Biochemist: A lone methionine stands out amid the lysines and small side chains of this site on the HMA domain of Pik-1, a rice disease resistance protein. The binder is an antibody Fv.

The target sequence is: MQKIVFKIPMVDDKSRTKAMSLVASTVGVHSVAIAGDLRDEVVVVGDGIDSINLVSALRKKVGHAELLQV

The starting design is: VH: EVQLVQSGAEVKKPGASVKVSCKASGYTFTDFFMHWVRQAPGQGLEWIGGIFPLVNFIKYRQKFQGRVTMTADTSTSTVYMELSSLRSEDTAVYYCARVYEDEENDYISHAMGVWGQGTLVTVSS VL: DVQVTQSPSSLSASVGDRVTITCRSSQSLYFGDGINLLSWYLHKPGKAPQLLIYEASNRASGVPDRFSGSGSGTDFTLTISSLQPEDFATYYCMQDYDFPYTFGQGTKVEIK

Folding the sequences together gives this model.
Amino acid sequence: MQKIVFKIPMVDDKSRTKAMSLVASTVGVHSVAIAGDLRDEVVVVGDGIDSINLVSALRKKVGHAELLQV
Amino acid sequence: EVQLVQSGAEVKKPGASVKVSCKASGYTFTDFFMHWVRQAPGQGLEWIGGIFPLVNFIKYRQKFQGRVTMTADTSTSTVYMELSSLRSEDTAVYYCARVYEDEENDYISHAMGVWGQGTLVTVSS
Amino acid sequence: DVQVTQSPSSLSASVGDRVTITCRSSQSLYFGDGINLLSWYLHKPGKAPQLLIYEASNRASGVPDRFSGSGSGTDFTLTISSLQPEDFATYYCMQDYDFPYTFGQGTKVEIK
Repeated sequence: MQKIVFKIPMVDDKSRTKAMSLVASTVGVHSVAIAGDLRDEVVVVGDGIDSINLVSALRKKVGHAELLQV
Repeated sequence: EVQLVQSGAEVKKPGASVKVSCKASGYTFTDFFMHWVRQAPGQGLEWIGGIFPLVNFIKYRQKFQGRVTMTADTSTSTVYMELSSLRSEDTAVYYCARVYEDEENDYISHAMGVWGQGTLVTVSS
Repeated sequence: DVQVTQSPSSLSASVGDRVTITCRSSQSLYFGDGINLLSWYLHKPGKAPQLLIYEASNRASGVPDRFSGSGSGTDFTLTISSLQPEDFATYYCMQDYDFPYTFGQGTKVEIK
């Protein structure tokens, strides 16, 4: 069960579009990743995921998220 | 406003391939999941797969794995679905569909809210 | 894979009738936070499908009030409170909880 991290304050663009469309539509995800320069945020690759219910559905559809753990 | 326009009908022989396009407009193309769904004559709706261009996330229904390829061209805001090794049971109308955005609540659903007009693909000998 | 099954497969009704279609999932579609990931679509021959209900009970924009959805977990219902002539169509539920997304087999509503 690999893991991932989050962290997504920025911008808008509809908050990075809703944070990557609620992290690639969740449940067992499988990759995503994109952070970097301006829009820091990260991404995950999963398999059972949940990560606290995807950080509480990215703090309720995209507020500040965070949670950076493996 | 938001529109998905698909390429025209195709007639193919068994064994050939078909590539259907879906051109999007009225929204930021990369930021929404796009799905492909088909309906064969007399049958129900069947999900084929989906692609999220922003992060190049792609999923296919297993029965199509190995025969289907979905790609996105961000410069033209177009998604493609290519299905190879066609058989008669692949005769169907193929739809692209983008997820629904509830603008009032600033929320993006998994449900398919905007649909292309459909592309009939006929596979016959 | 998650499977969903609709009932009935077809029905005939008159304008003004109340129509109820059910959808049952092979596993819970509860995502958390009160959300159940099931959607309902209307499909007429020659037209693209149209989203009616998302997350089990939310009406999509522009969908008439006579359509409502309810249910949770594994059992869901679409209700048309007063059938109109334009409502004859085939209705599908779809679970959008986990890939691959799967549709019910459809319910054809015919107007007498």

How should I read the results?

Structural biologist: All structures and effects on binding here come from computer prediction, with no laboratory measurement behind them. Each variant is compared with the incumbent, the best design so far. Numbering is sequential along each chain; binder residues carry VH or VL, and the others belong to the target.

Biochemist: What does VH F33H do in CDR-H1?

Structural biologist: It ranks as poorly as the start. The ring becomes smaller and more polar, but neither design can be placed reliably on the target.

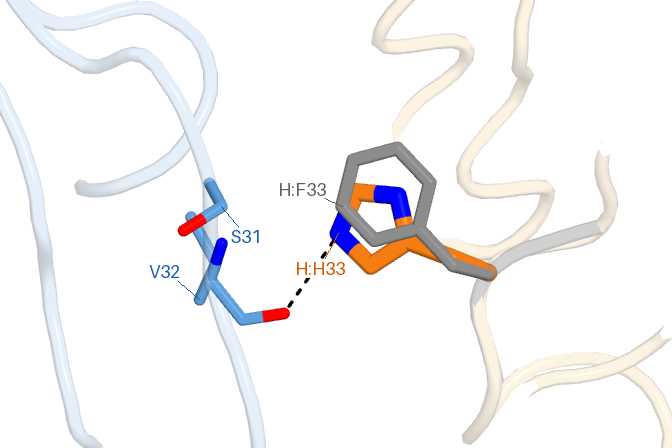
VH F33H near target Ser31 and Val32, with the old binder overlaid on the new pose, the old side chain gray, the new orange and target residues blue. In every panel, a dashed line is a polar contact in that particular model; the discussion ignores those that don't recur across predictions.

Biochemist: And VL Y30D in CDR-L1 with VL D98S in CDR-L3?

Structural biologist: The ranking stays just as low. Removing a ring and moving a negative charge between loops leaves the docking uncertain.

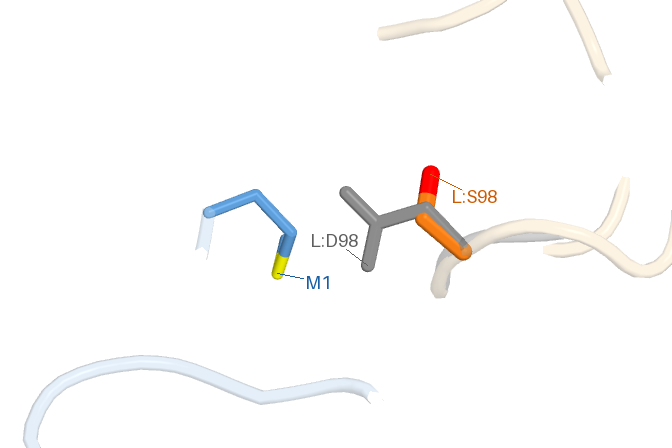
VL D98S near target Met1, with the old binder overlaid.

Biochemist: What about VH L54S and V55M in CDR-H2, plus VL D33L in CDR-L1?

Structural biologist: The calculation favors this no more than the start. Redistributing hydrophobic side chains yields no dependable contacts to interpret.

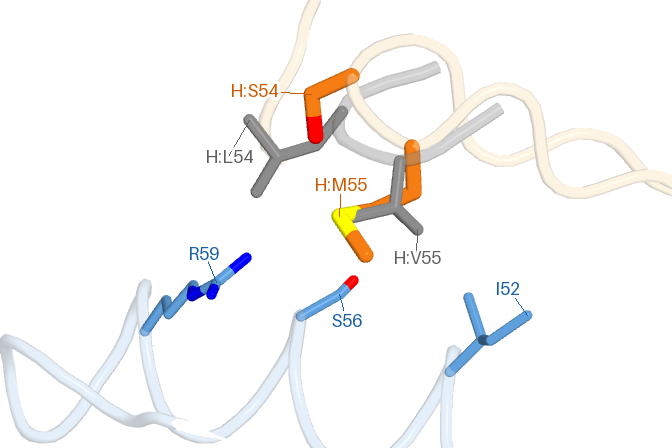
VH L54S and V55M near target Ile52, Ser56 and Arg59, with the old binder overlaid.

Biochemist: How does VH H110Q fare in CDR-H3?

Structural biologist: It ranks equally poorly. Glutamine offers hydrogen bonding without the ring, but the binding orientation remains unresolved.

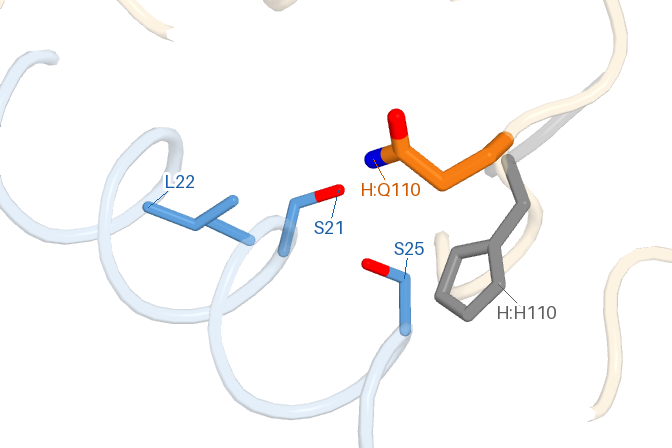
VH H110Q near target Ser21, Leu22 and Ser25, with the old binder overlaid.

Biochemist: Suppose VH V55M comes with VH H110Y?

Structural biologist: Predicted binding is no better. Both side chains grow, yet no trustworthy interface emerges.

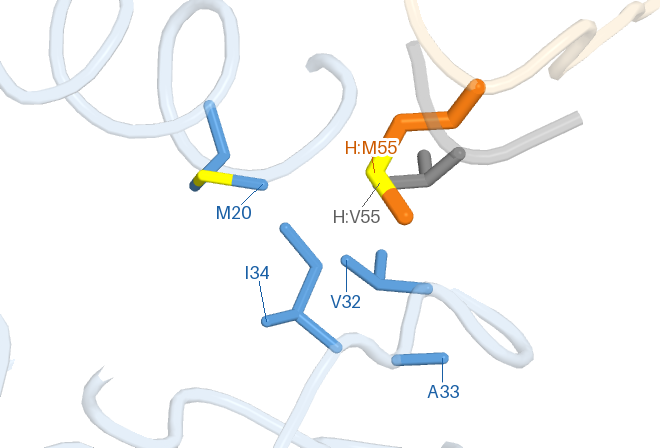
VH V55M beside target Met20, Val32, Ala33 and Ile34.

Biochemist: And VH F52L in CDR-H2 with VH E101L in CDR-H3?

Structural biologist: That pair ranks level with the start. With leucines replacing a ring and an acid, the placement is still doubtful.

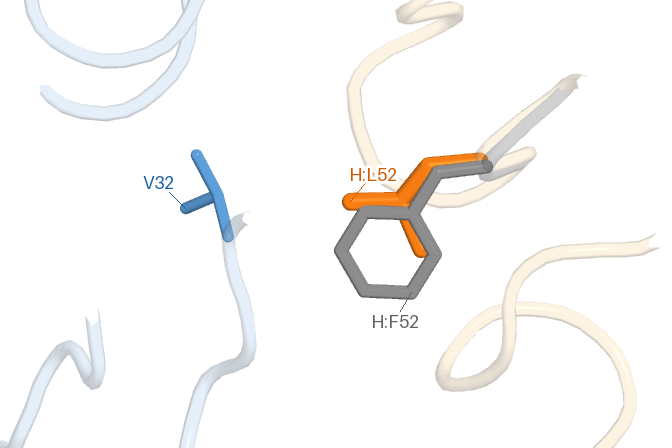
VH F52L near target Val32, with the old binder overlaid.

Biochemist: What happens with VH F33I?

Structural biologist: The poor ranking persists. A branched aliphatic side chain defines the complex no better than histidine does, so the start remains the incumbent.

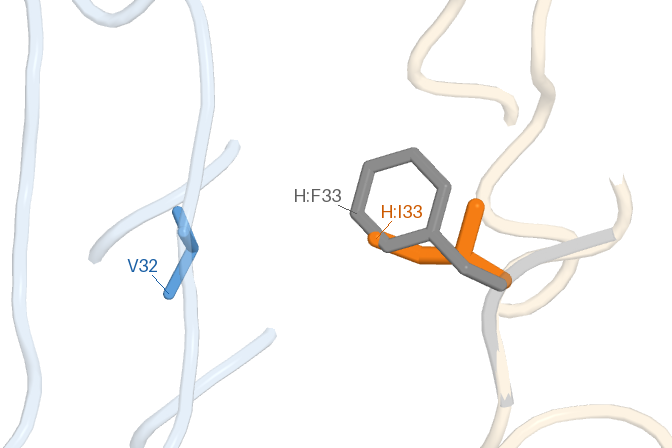
VH F33I near target Val32, with the old binder overlaid.

Biochemist: What about VH F52L, VH Y107D in CDR-H3 and VL D98S together?

Structural biologist: Predicted affinity increases greatly, and this variant becomes the incumbent. An uncertain placement gives way to a defined interface: VH Leu52 rests against the methionine, Met20, VH Asp107 forms a salt bridge with Lys61, and VL Ser98 touches Val27.

An acid suits this lysine-rich surface, and the other two edits bring no gain in their earlier pairings. That suggests VH Asp107 matters, but it is not tested alone, so the credit belongs to the combination.

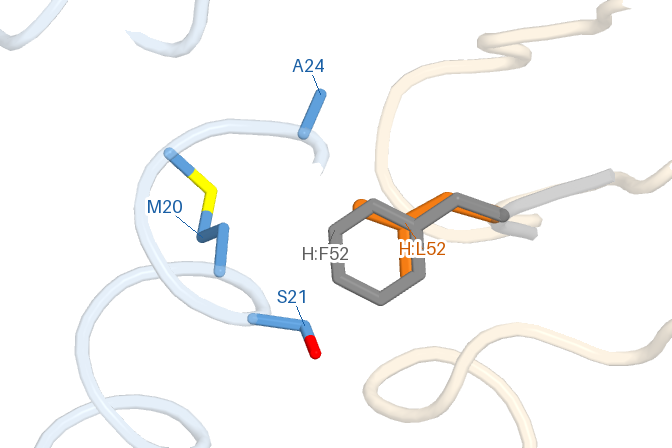
VH F52L beside target Met20, Ser21 and Ala24.

Biochemist: On that background, what does VH S109N do in CDR-H3?

Structural biologist: It is strongly disfavored by the calculation. VH Ser109 has no consistent target contact, yet with asparagine the complex loses its reliable arrangement. Contacts do not explain this; perhaps the loop needs a small residue to hold its shape.

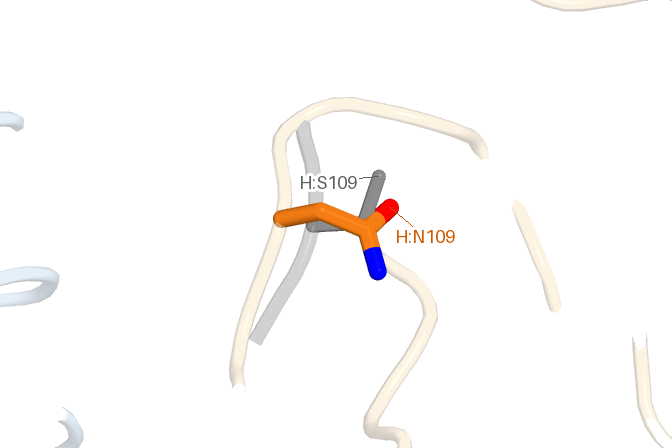
VH S109N with the old binder overlaid and no target residue close enough to draw.

Biochemist: And VH H110Q with VL F31S in CDR-L1?

Structural biologist: They are predicted to impair binding severely. In the incumbent, VH His110 lies against Ser25, while VL Phe31 covers Leu22 and Ala57. Without the two rings, the docking becomes uncertain. Lost packing is a plausible cause, though neither edit can be blamed individually.

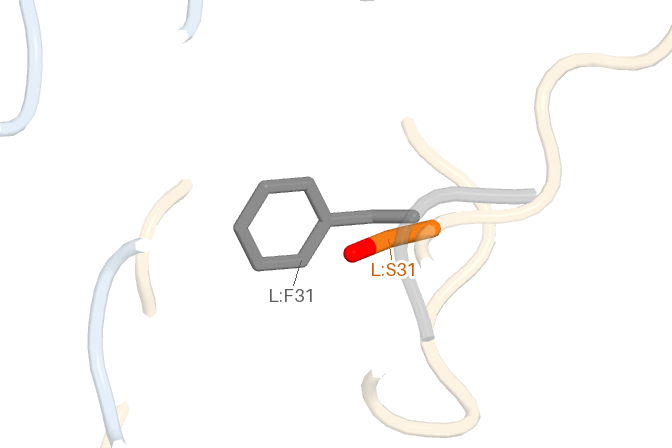
VL F31S with the old binder overlaid and no target residue within drawing range.

Biochemist: How does VH E101Y compare?

Structural biologist: It ranks better and is carried forward. VH Glu101 forms a salt bridge with Lys14, whereas the tyrosine lies against both Lys14 and Lys18. Lysine has a long hydrocarbon stem, which may reward an aromatic neighbor more than a charge here.

Other contacts shift too: VH Ile108 trades Thr17 for Leu22, and VL Phe31 leaves Leu22 and Ala57 for Asn53. The gain may therefore not be purely local.

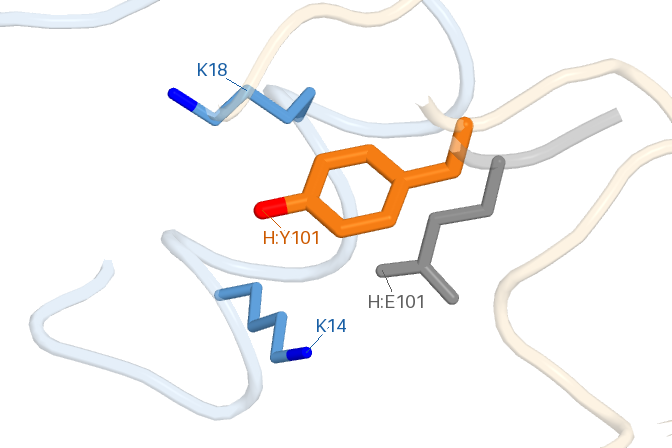
VH E101Y beside target Lys14 and Lys18.

Biochemist: What comes of VL G32I in CDR-L1?

Structural biologist: Predicted affinity is about unchanged, so the incumbent stays. The glycine only grazes Asn53, while isoleucine sits against Asn53 and Ala57. VL Asp33 gains a salt bridge to Lys60, and VL Phe31 regains Leu22 and Ala57 but loses Thr26. VH Val55 also leaves Met20, and VH Ile108 leaves Leu22, so gains and losses may cancel.

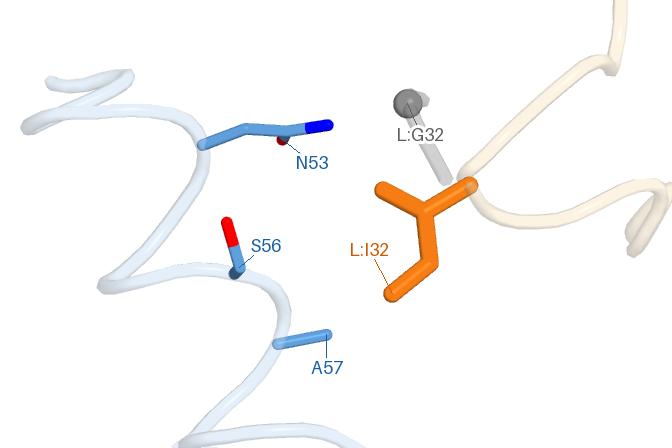
VL G32I beside target Asn53, Ser56 and Ala57.

Biochemist: What about VH F32T in CDR-H1, VH E103N in CDR-H3 and VL S98Y?

Structural biologist: That set is expected to reduce affinity and is not kept. VH Phe32 presses on Thr17, whereas threonine merely brushes Thr17 and Ser21. The salt bridge from VH Glu103 to Lys14 disappears, with asparagine making no lasting contact. VL Tyr98 meets Val27 just as serine does.

Elsewhere, VH Asp31 reaches Arg16, but VH Phe33 loses Ala24 and VH Val55 loses Met20. Thinner packing could explain the decline, though the edits cannot be separated.

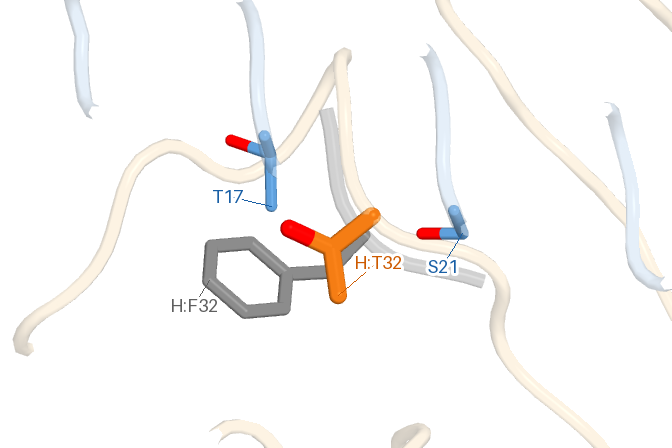
VH F32T beside target Thr17 and Ser21.

Biochemist: And VH F33Q with VH I108D in CDR-H3?

Structural biologist: Predicted affinity decreases sharply. In the incumbent, VH Phe33 spreads over Ser21, Ala24 and Ser25, with a backbone hydrogen bond to Ser21. VH Ile108 nestles against Lys18 and Leu22, with a backbone hydrogen bond to Lys61. The variant has no dependable placement at all. I infer that at least one position needs its hydrophobic bulk, and that nearby lysines do not guarantee an acid will fit.

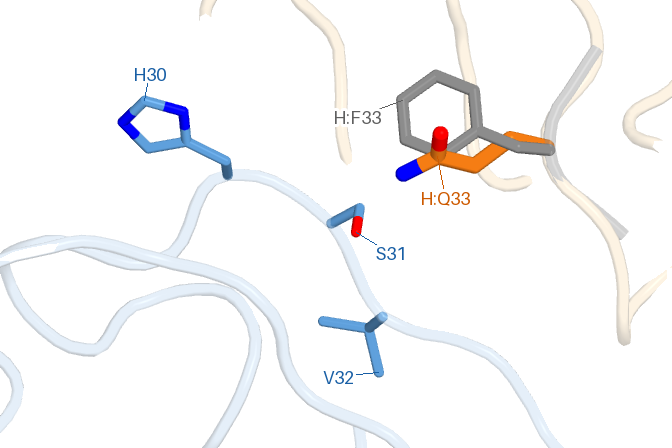
VH F33Q near target His30, Ser31 and Val32, with the old binder overlaid.

Biochemist: What does VH H110Y do by itself?

Structural biologist: It ranks about the same and is not adopted. Histidine contacts Ser25; tyrosine also reaches Leu22 and Thr26, hydrogen bonding to the latter. VH Asp31 gains packing with Arg16, as does VH Ile108 with Lys61. However, the backbone hydrogen bond between VH Asp106 and Lys18 goes, along with the hydrogen bond from VL Asp33 to Ser56. The larger ring seems tolerated without net benefit.

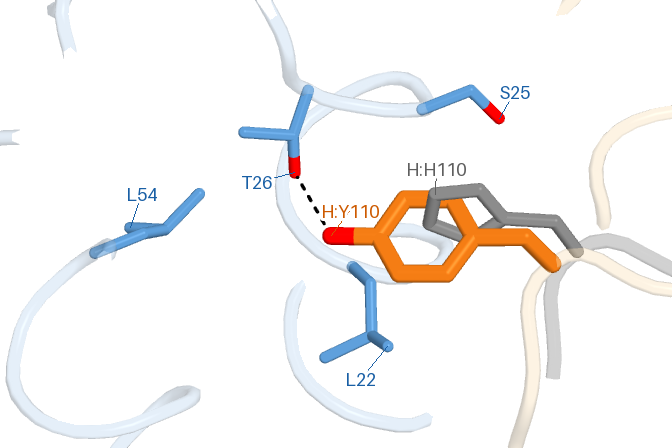
VH H110Y beside target Leu22, Ser25, Thr26 and Leu54.

Biochemist: How about VH F57V in CDR-H2?

Structural biologist: The calculation has no real preference, so the incumbent stands. Phenylalanine spans Ala24, Val29, His30 and Val32, while valine keeps only Ala24 and Val32. VH Val55 also loses Met20, and VH Ile108 loses Leu22. A smaller hydrophobic side chain apparently suffices here.

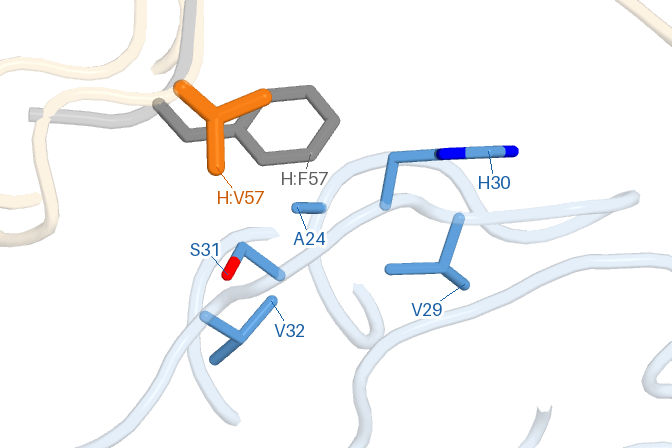
VH F57V beside target Ala24, Val29, His30, Ser31 and Val32.

Biochemist: And VL G32I together with VL S98D?

Structural biologist: The pair is expected to enhance affinity, and both edits are kept. Where glycine skims Asn53, VL Ile32 leans on Ser56 and Ala57. VL Asp98, the starting residue restored, touches Val27 as serine does. VL Phe31 recovers Ala57, and VL Asp33 forms a salt bridge with Lys60. Meanwhile, VH Tyr101 loses Lys18, VH Ile108 loses Leu22, and VH Glu103 gives up its bridge to Lys14, which thus looks dispensable.

Since VL G32I alone is neutral, the aspartate appears to make the difference, at least alongside isoleucine. Its unchanged contact does not explain why, though extra negative charge may suit this basic site.

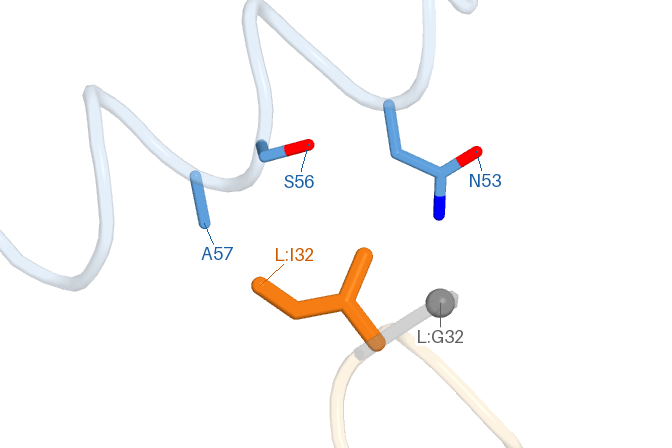
VL G32I beside target Asn53, Ser56 and Ala57.

Biochemist: Which design is best overall?

Structural biologist: That one, which differs from the start by VH F52L, E101Y and Y107D, and VL G32I. It ranks far better than the start, although confidence in its predicted interface is only moderate.

Its sequence is: VH: EVQLVQSGAEVKKPGASVKVSCKASGYTFTDFFMHWVRQAPGQGLEWIGGILPLVNFIKYRQKFQGRVTMTADTSTSTVYMELSSLRSEDTAVYYCARVYYDEENDDISHAMGVWGQGTLVTVSS VL: DVQVTQSPSSLSASVGDRVTITCRSSQSLYFIDGINLLSWYLHKPGKAPQLLIYEASNRASGVPDRFSGSGSGTDFTLTISSLQPEDFATYYCMQDYDFPYTFGQGTKVEIK

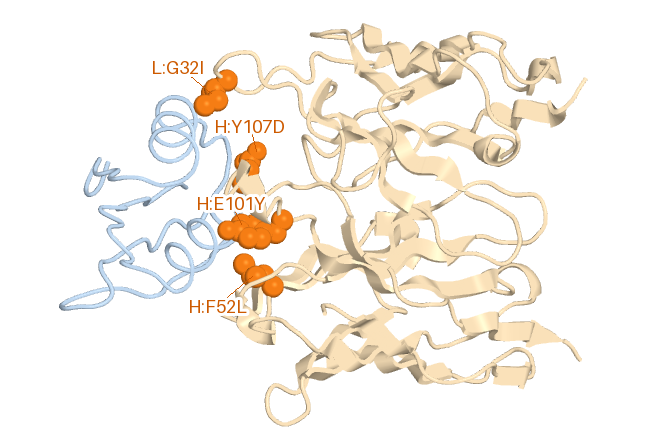
The whole final complex, with the target pale blue, the binder pale orange and side chains that differ from the start as orange spheres.

Biochemist: So what does this target want from a binder?

Structural biologist: The predictions favor a hydrophobic center bordered by acids. Aliphatic VH Leu52 and VH Leu54 cover Met20, while the ring of VH Phe33 lies over Ser21, Ala24 and Ser25. VH Phe32 meets Thr17, VH Ile108 meets Lys18, and VL Phe31 and VL Ile32 share Ala57. VH position 57 accepts phenylalanine or valine, and VH position 110 accepts histidine or tyrosine.

Around them, aspartates pair with positive charges: VH Asp107 with Lys61, VH Asp106 with Lys18, VH Asp31 with Arg16, and VL Asp33 with Lys60. Aspartate is also preferred at VL position 98 when VL Ile32 is present. Tyrosine is favored over glutamate at VH position 101, although it is not among the final interface's main contacts.

The predictions argue against enlarging VH Ser109 to asparagine, and against trading the packing residues for polar side chains, particularly VH Phe33 together with VH Ile108, or VH His110 together with VL Phe31. Extra local contacts need not raise predicted affinity, so each edit is best judged across the whole interface.